Student: The target is LSm1, a eukaryotic U6 snRNA-associated Sm-like protein. The site runs along its beta strands and the neighbouring helix and loops.

Target sequence: MEVPPPGTALVEELDKRLLVQLRDGRKIVGILRSFDQFANLVLEAAVERVVVGHQFADTPLGLYVVRGENVVLLGEIDEHRDPPPNMEKVTEAEIRQAQRAEKEAEKIKKTMKARMDFLLDFE

Starting 68-residue minibinder: MEEVKEPFKELNSEDKKELAKQIKDMLEYVDSLPKLRLFVNGKLIATLKREDAKKFLKKLLKILEEEQ

Co-folded model of the target and the binder:
Amino acid sequence: MEVPPPGTALVEELDKRLLVQLRDGRKIVGILRSFDQFANLVLEAAVERVVVGHQFADTPLGLYVVRGENVVLLGEIDEHRDPPPNMEKVTEAEIRQAQRAEKEAEKIKKTMKARMDFLLDFE
Amino acid sequence: MEEVKEPFKELNSEDKKELAKQIKDMLEYVDSLPKLRLFVNGKLIATLKREDAKKFLKKLLKILEEEQ
């Protein structure tokens, strides 16, 4: 088991295409060109991969800096297995529409949960 | 898994819930990633090979959901 400082742990990932999952749920796919001891990352030719259900689309970002505090999961992409077999690529317009619908549904669900919690506190 | 639990002590219930959601999402990707690294607050807490990653993530998910 290797437990080096974060800055040395990522040497193996240099110049490889990574999937990076952030604290806010976004997925960034790009080539790791630089990192530091805090896992701040510089990704080249990056895209944001937006996934809704079994659909996804990639939106170009170019050169992208990721703050290490926002990194949750990171892994090298096996290009022969990406995307996963259950995922279907759709257009950016289609995924944005799906994303808005999902976001709206979550907002309604959150509101309903808050209302339910409030009602249960009344006697 | 004691070492993994210690970084999670600082997470509130909502952060644990968000982490659990992200782990569920990543489980759909684990087969396409030969090696996976898990971070909490900028700290590397685990490096997992494909064969171990699914098992580890499922265990972590179970722990996070039980603490809610």
């Amino acid at each position: 088991m290797e437990v080096p400082p974060p800055g040395t742990a990522l040497v193996e990932e240099l110049d490889k295409r990574l999937l990076v999952q952030l604290r806010d749920g976004r997925k960034i796919v790009g080539i790791l060109r630089s990192f530091d001891q805090f896992a701040n990352l510089v990704l080249e030719a990056a895209v944001e991969r937006v996934v809704v259900g079994h659909q996804f689309a990639d939106t170009p970002l170019g050169l992208y800096v990721v703050r290490g505090e926002n990194v949750v999961l990171l892994g090298e992409i096996d290009e022969h297995r990406d995307p996963p077999p259950n995922m279907e690529k759709v257009t950016e317009a289609e995924i944005r529409q799906a994303q808005r619908a999902e976001k709206e549904a979550e907002k309604i669900k959150k509101t309903m949960k808050a209302r339910m919690d409030f009602l249960l506190d009344f006697e | 898994m004691e070492e993994v639990k210690e970084p999670f002590k600082e997470l509130n219930s909502e952060d644990k819930k968000e982490l659990a959601k992200q782990i569920k999402d990543m489980l759909e990707y684990v087969d396409s990633l030969p090696k996976l690294r898990l971070f909490v607050n900028g700290k590397l807490i685990a490096t997992l090979k494909r064969e171990d990653a699914k098992k580890f993530l499922k265990k972590l998910l179970k722990i996070l959901e039980e603490e809610q």

How are swaps in the binder judged?

Tutor: Each is compared with the incumbent, the best design so far. All structures and effects come from computer predictions, not measurements.

Student: Binder M26, in the second helix, touches target L19, Q21 and L73, while strand residue L38 touches target V72 and L73. What do M26I and L38E together do to the complex?

Tutor: They are predicted to weaken it greatly, and no reliable pose emerges. A charge against hydrophobic residues may be responsible, but this round cannot separate the swaps.

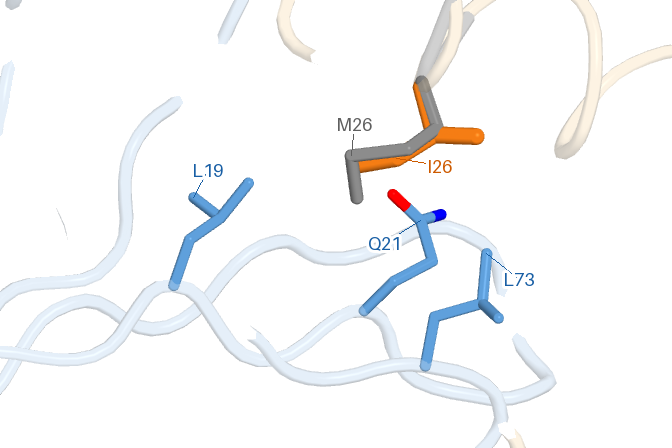
M26I beside target L19, Q21 and L73, with the old side chain gray, the new orange and target residues blue. These views use one predicted model apiece and draw its polar contacts as dashes; the text follows the consensus of the predictions, so the two can differ.

Student: Does M26I alone bind more tightly than the incumbent?

Tutor: No, about as tightly in the prediction. Isoleucine keeps target Q21 and L73 but leaves L19. That points to L38E as the likely problem in the pair.

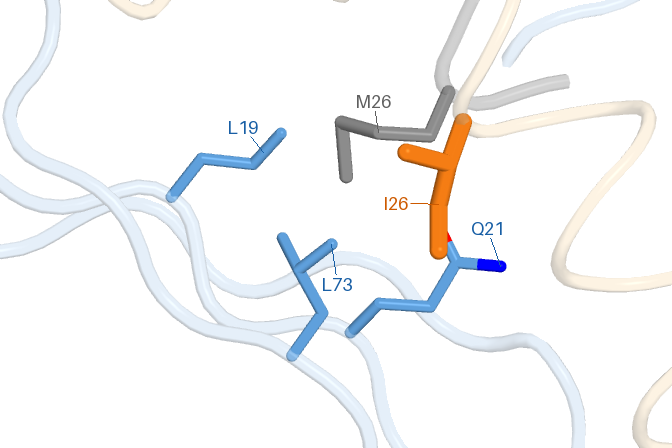
M26I with target L19, Q21 and L73.

Student: Helix residue Y29 rests against target L19, K27 and P84 and hydrogen-bonds to R49. Would Y29K strengthen binding?

Tutor: No, predicted binding weakens instead. With no dependable pose, losing the ring's packing is only a plausible cause.

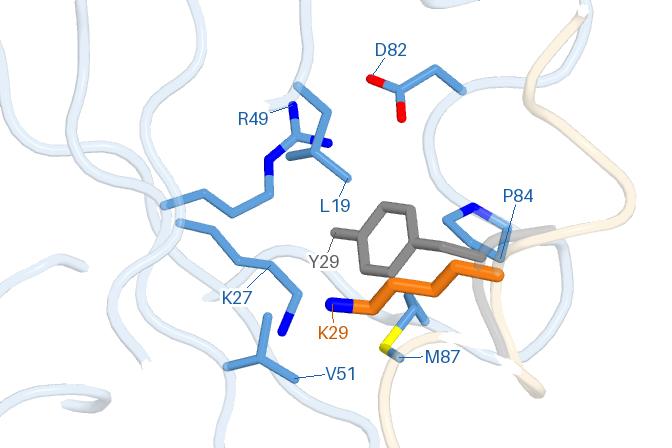
Y29K overlaid on the incumbent's pose, with target L19, K27, R49 and P84.

Student: What's the outcome of Y29Q at that same spot?

Tutor: A predicted reduction. Glutamine reaches target L19 and K27 but loses P84 and R49, suggesting that an amide cannot cover the ring's surface.

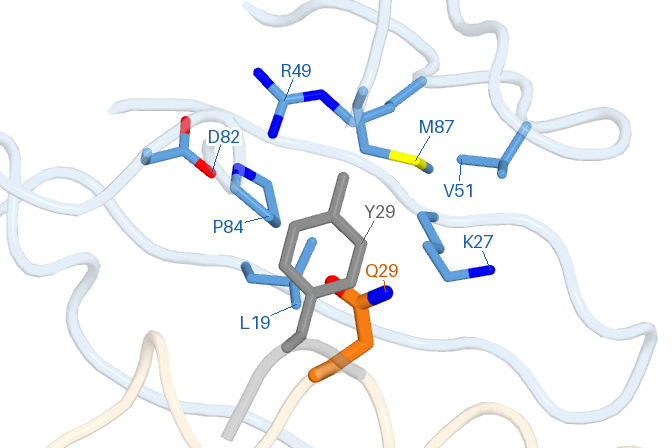
Y29Q with target L19, K27, R49 and P84.

Student: Binder K21, in the same helix, has no lasting target contact. With K21M, does the binder hold on differently?

Tutor: Not really, by the prediction. Methionine finds no steady partner either, which probably explains it.

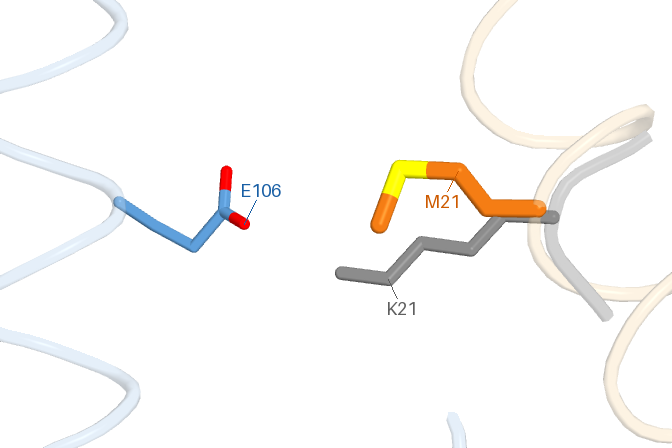
K21M with target E106.

Student: Helix residue D25 forms a salt bridge with target K27, and strand residue L36 touches target L73. What do D25L and L36F do to the complex?

Tutor: They weaken it in the model, leaving no trustworthy pose. The lost charge pair, crowding by the ring, or both could be responsible.

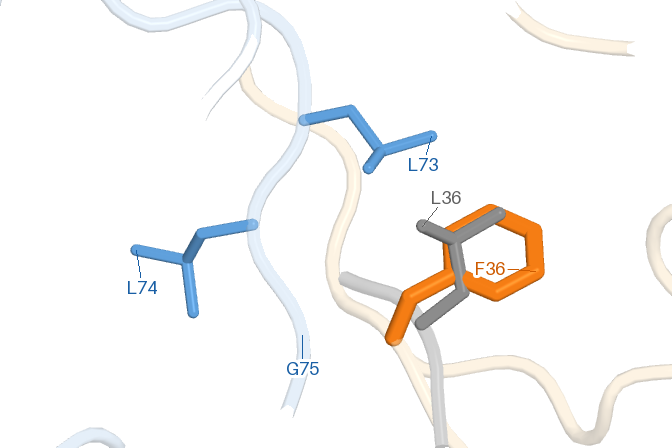
L36F with target L73, L74 and G75.

Student: Helix residue Q22 hydrogen-bonds to target Q21 and the backbone of L22 and R23, and leans on R23. Does Q22E bind more tightly?

Tutor: No, predicted binding is about equal. Glutamate bonds to target Q21 and the G25 backbone and touches R23 and V72, apparently an even trade.

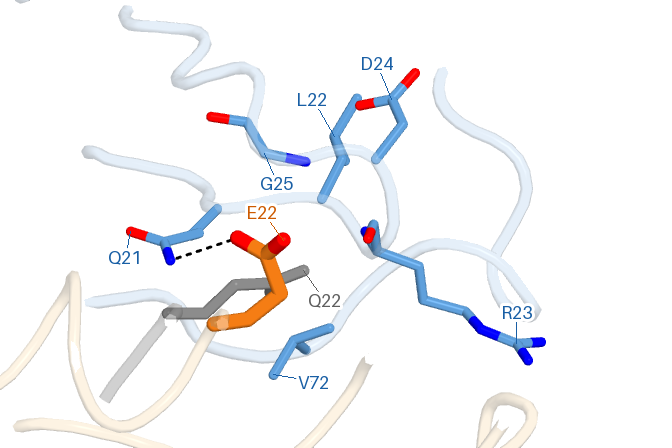
Q22E with target Q21, R23, G25 and V72.

Student: Strand residue R37 contacts target A9, forms salt bridges with E12 and E13, and pairs backbones with L74. Would R37Y strengthen binding?

Tutor: No, it is expected to stay about the same. Tyrosine keeps the backbone pairing, lies against target A9, E13 and L74, and hydrogen-bonds to E13, perhaps offsetting the lost salt bridges.

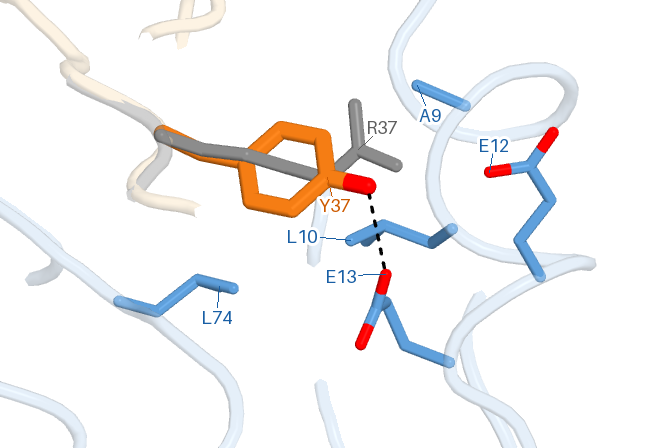
R37Y with target A9, E12, E13 and L74.

Student: Back at binder Q22, beside target Q21, L22 and R23, what's the outcome of Q22N?

Tutor: A predicted improvement, making it the incumbent. Asparagine bonds to target Q21 and the R23 backbone and nestles against both and V72. Binder E18 gains a salt bridge to target R23, and binder D25 a bond to target Q21. The shorter amide may seat the helix better.

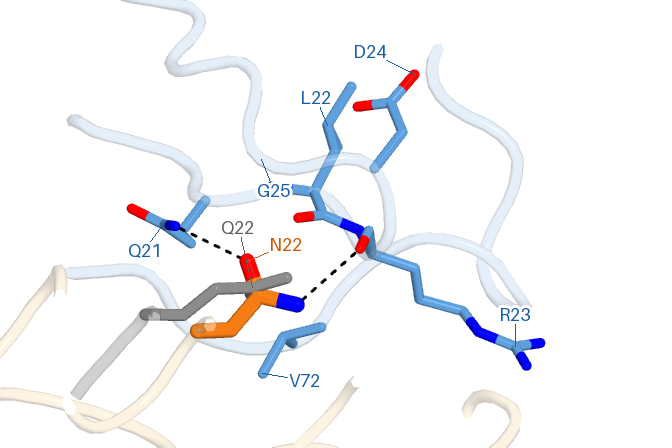
Q22N with target Q21, R23 and V72.

Student: Binder R37 still meets target A9, E12, E13 and L74. Does R37Y change the hold now?

Tutor: Not really; the computed hold is as before. Tyrosine bonds to target A9 and E13 and keeps the L74 pairing, again seemingly compensating for the missing charge.

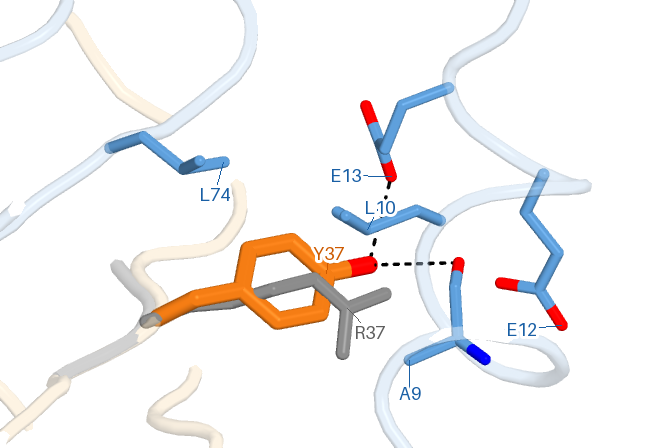
R37Y with target A9, E13 and L74.

Student: Binder Y29 now touches target M87 as well as L19, K27, R49 and P84. What does Y29K do here?

Tutor: It weakens the modelled complex. Lysine touches only target V51, and it probably makes a poor neighbour for the positive K27.

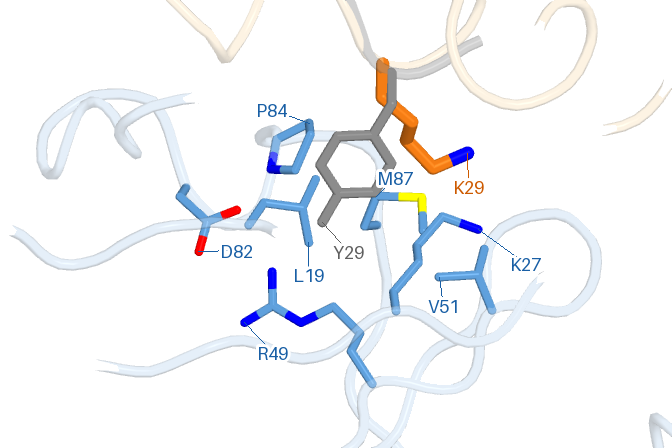
Y29K with target L19, K27, V51 and M87.

Student: Binder L36 sits against target L73. Does L36M bind more tightly?

Tutor: Yes, more tightly in the prediction, so it joins Q22N in the incumbent. Methionine still touches target L73, while binder M26 shifts from target L19 to V72. A flexible chain may fit better, though the contacts don't clearly explain the gain.

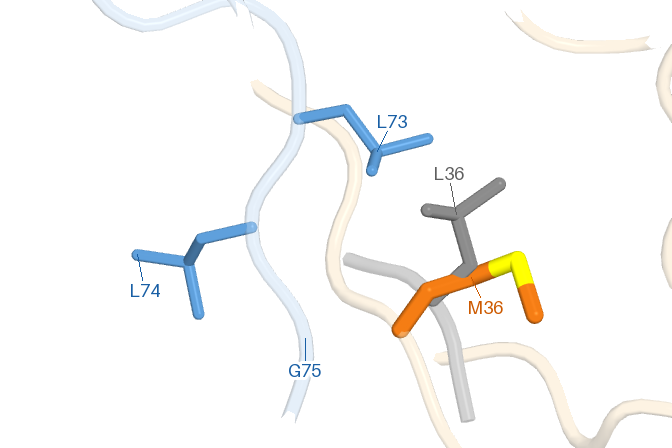
L36M with target L73, L74 and G75.

Student: Binder D25 meets target Q21 and K27. R50, in the binder's third helix, forms a salt bridge with target D78 and lies against R81. Would D25P with R50W strengthen binding?

Tutor: No, predicted binding weakens sharply. Proline only grazes target K27, and tryptophan finds no stable contact. Both salt bridges vanish and proline may distort the helix, so neither swap can be singled out.

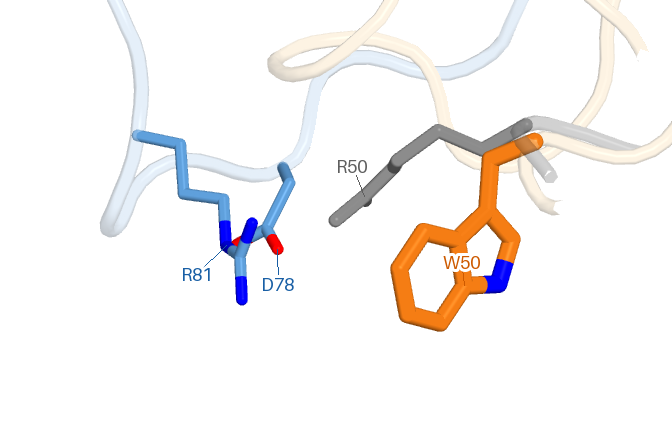
R50W with target D78 and R81.

Student: The backbone of helix residue D31 bonds to target R81, while binder R37 contacts target A9, L10, E12, E13 and L74. What's the outcome of D31M with R37P?

Tutor: A large predicted reduction, with no reliable pose. Proline lacks the backbone NH used in strand pairing, a likely cause, though D31M may contribute.

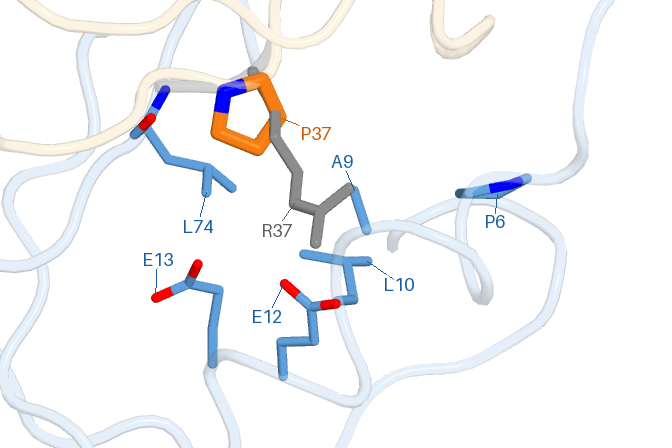
R37P with target L10, E12, E13 and L74.

Student: With R37G alone, facing those same partners, does the binder hold on differently?

Tutor: Yes, it loses some hold in the model. Only the backbone bond to target L74 remains there, suggesting that side-chain contacts matter too.

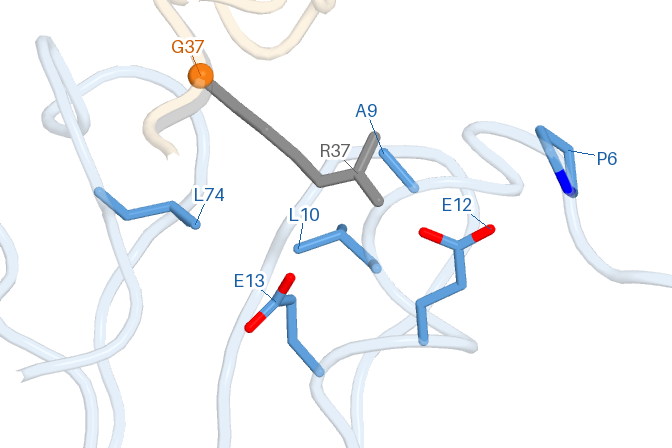
R37G with target E12, E13 and L74.

Student: Helix residue E18 pairs with target R23, and binder R37 with target E12 and E13. What do E18Q and R37E do to the complex?

Tutor: They are predicted to weaken it. Glutamine loses the salt bridge and touches target D24, while glutamate lands near the negative E13 of the target. Either could be costly.

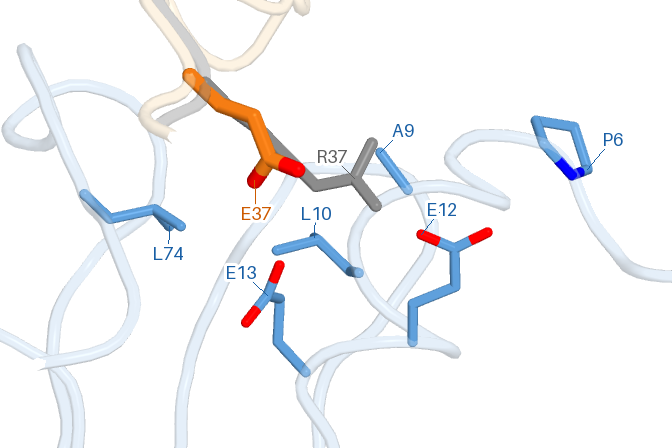
R37E with target E12, E13 and L74.

Student: Binder Y29 now lies against target L19, Q21, K27 and L73, hydrogen-bonding to Q21. Does Y29K bind more tightly than this incumbent?

Tutor: No, far less tightly in the prediction. Lysine merely brushes target K27, so the broad aromatic surface seems to be what this patch needs.

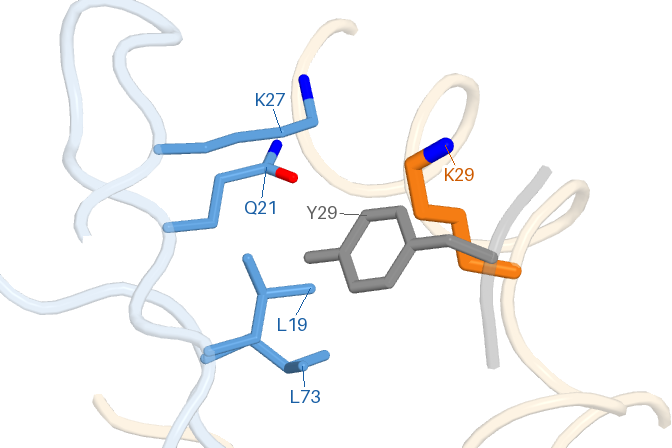
Y29K with target L19, Q21, K27 and L73.

Student: Strand residue K35 forms salt bridges with target E12 and E13. Would K35E strengthen binding?

Tutor: No, computed binding stays about the same, and K35 remains. Glutamate sits near both negative residues, and the contacts don't explain why that is tolerated.

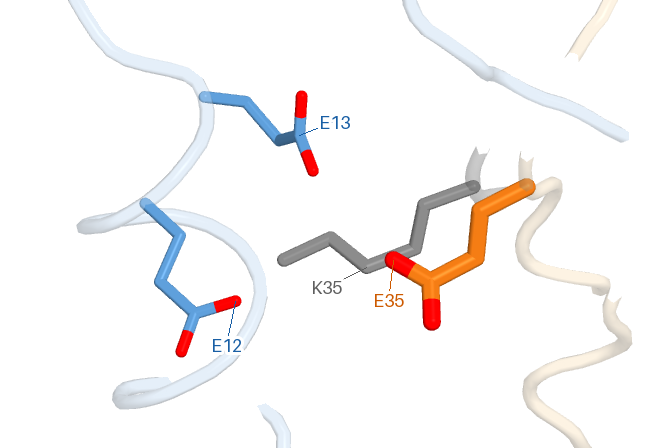
K35E with target E12 and E13.

Student: On the binder's strand, P34 touches target D78, and F39 touches target A39, V71, V72 and L74, pairing backbones with V72. What's the outcome of P34S with F39Y?

Tutor: A predicted improvement, and both enter the incumbent. Serine bonds to target E76 through backbone and side chain, and binder K35 gains a backbone bond there too. Tyrosine keeps target V71 and V72 and bonds to the P6 backbone. Longer strand pairing, the new hydroxyl, or both may help.

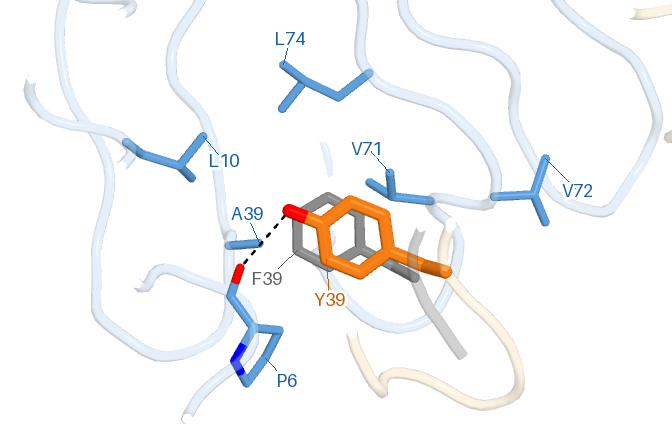
F39Y with target P6, V71 and V72.

Student: Which design is best overall?

Tutor: The one carrying Q22N, P34S, L36M and F39Y, predicted to bind far better than the start.

Its sequence: MEEVKEPFKELNSEDKKELAKNIKDMLEYVDSLSKMRLYVNGKLIATLKREDAKKFLKKLLKILEEEQ

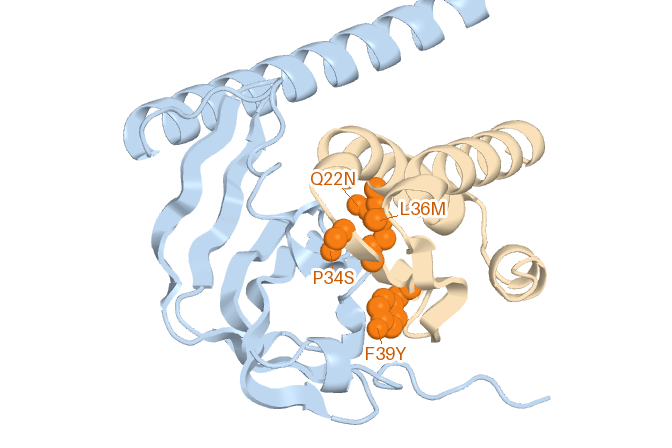
The final complex, with the target pale blue, the binder pale orange and the changed side chains as orange spheres.

Student: So what does this target want from a binder?

Tutor: The predictions favor a strand that pairs with the backbone of target V72, L74 and E76. Along it they favor methionine at 36 against target L73, a large side chain such as arginine or tyrosine at 37, and serine at 34 with tyrosine at 39, supported only as a pair.

On the binder's helix, they favor a short amide at 22 beside target Q21 and R23, a hydrophobic residue at 26, and tyrosine at 29 over target L19 and K27.

They disfavor lysine or glutamine at binder position 29 and glycine at 37. Less certainly, since the evidence comes from paired swaps, they disfavor proline at 25 or 37, glutamate at 37 or 38, and giving up the salt bridges of binder E18, D25 and R50.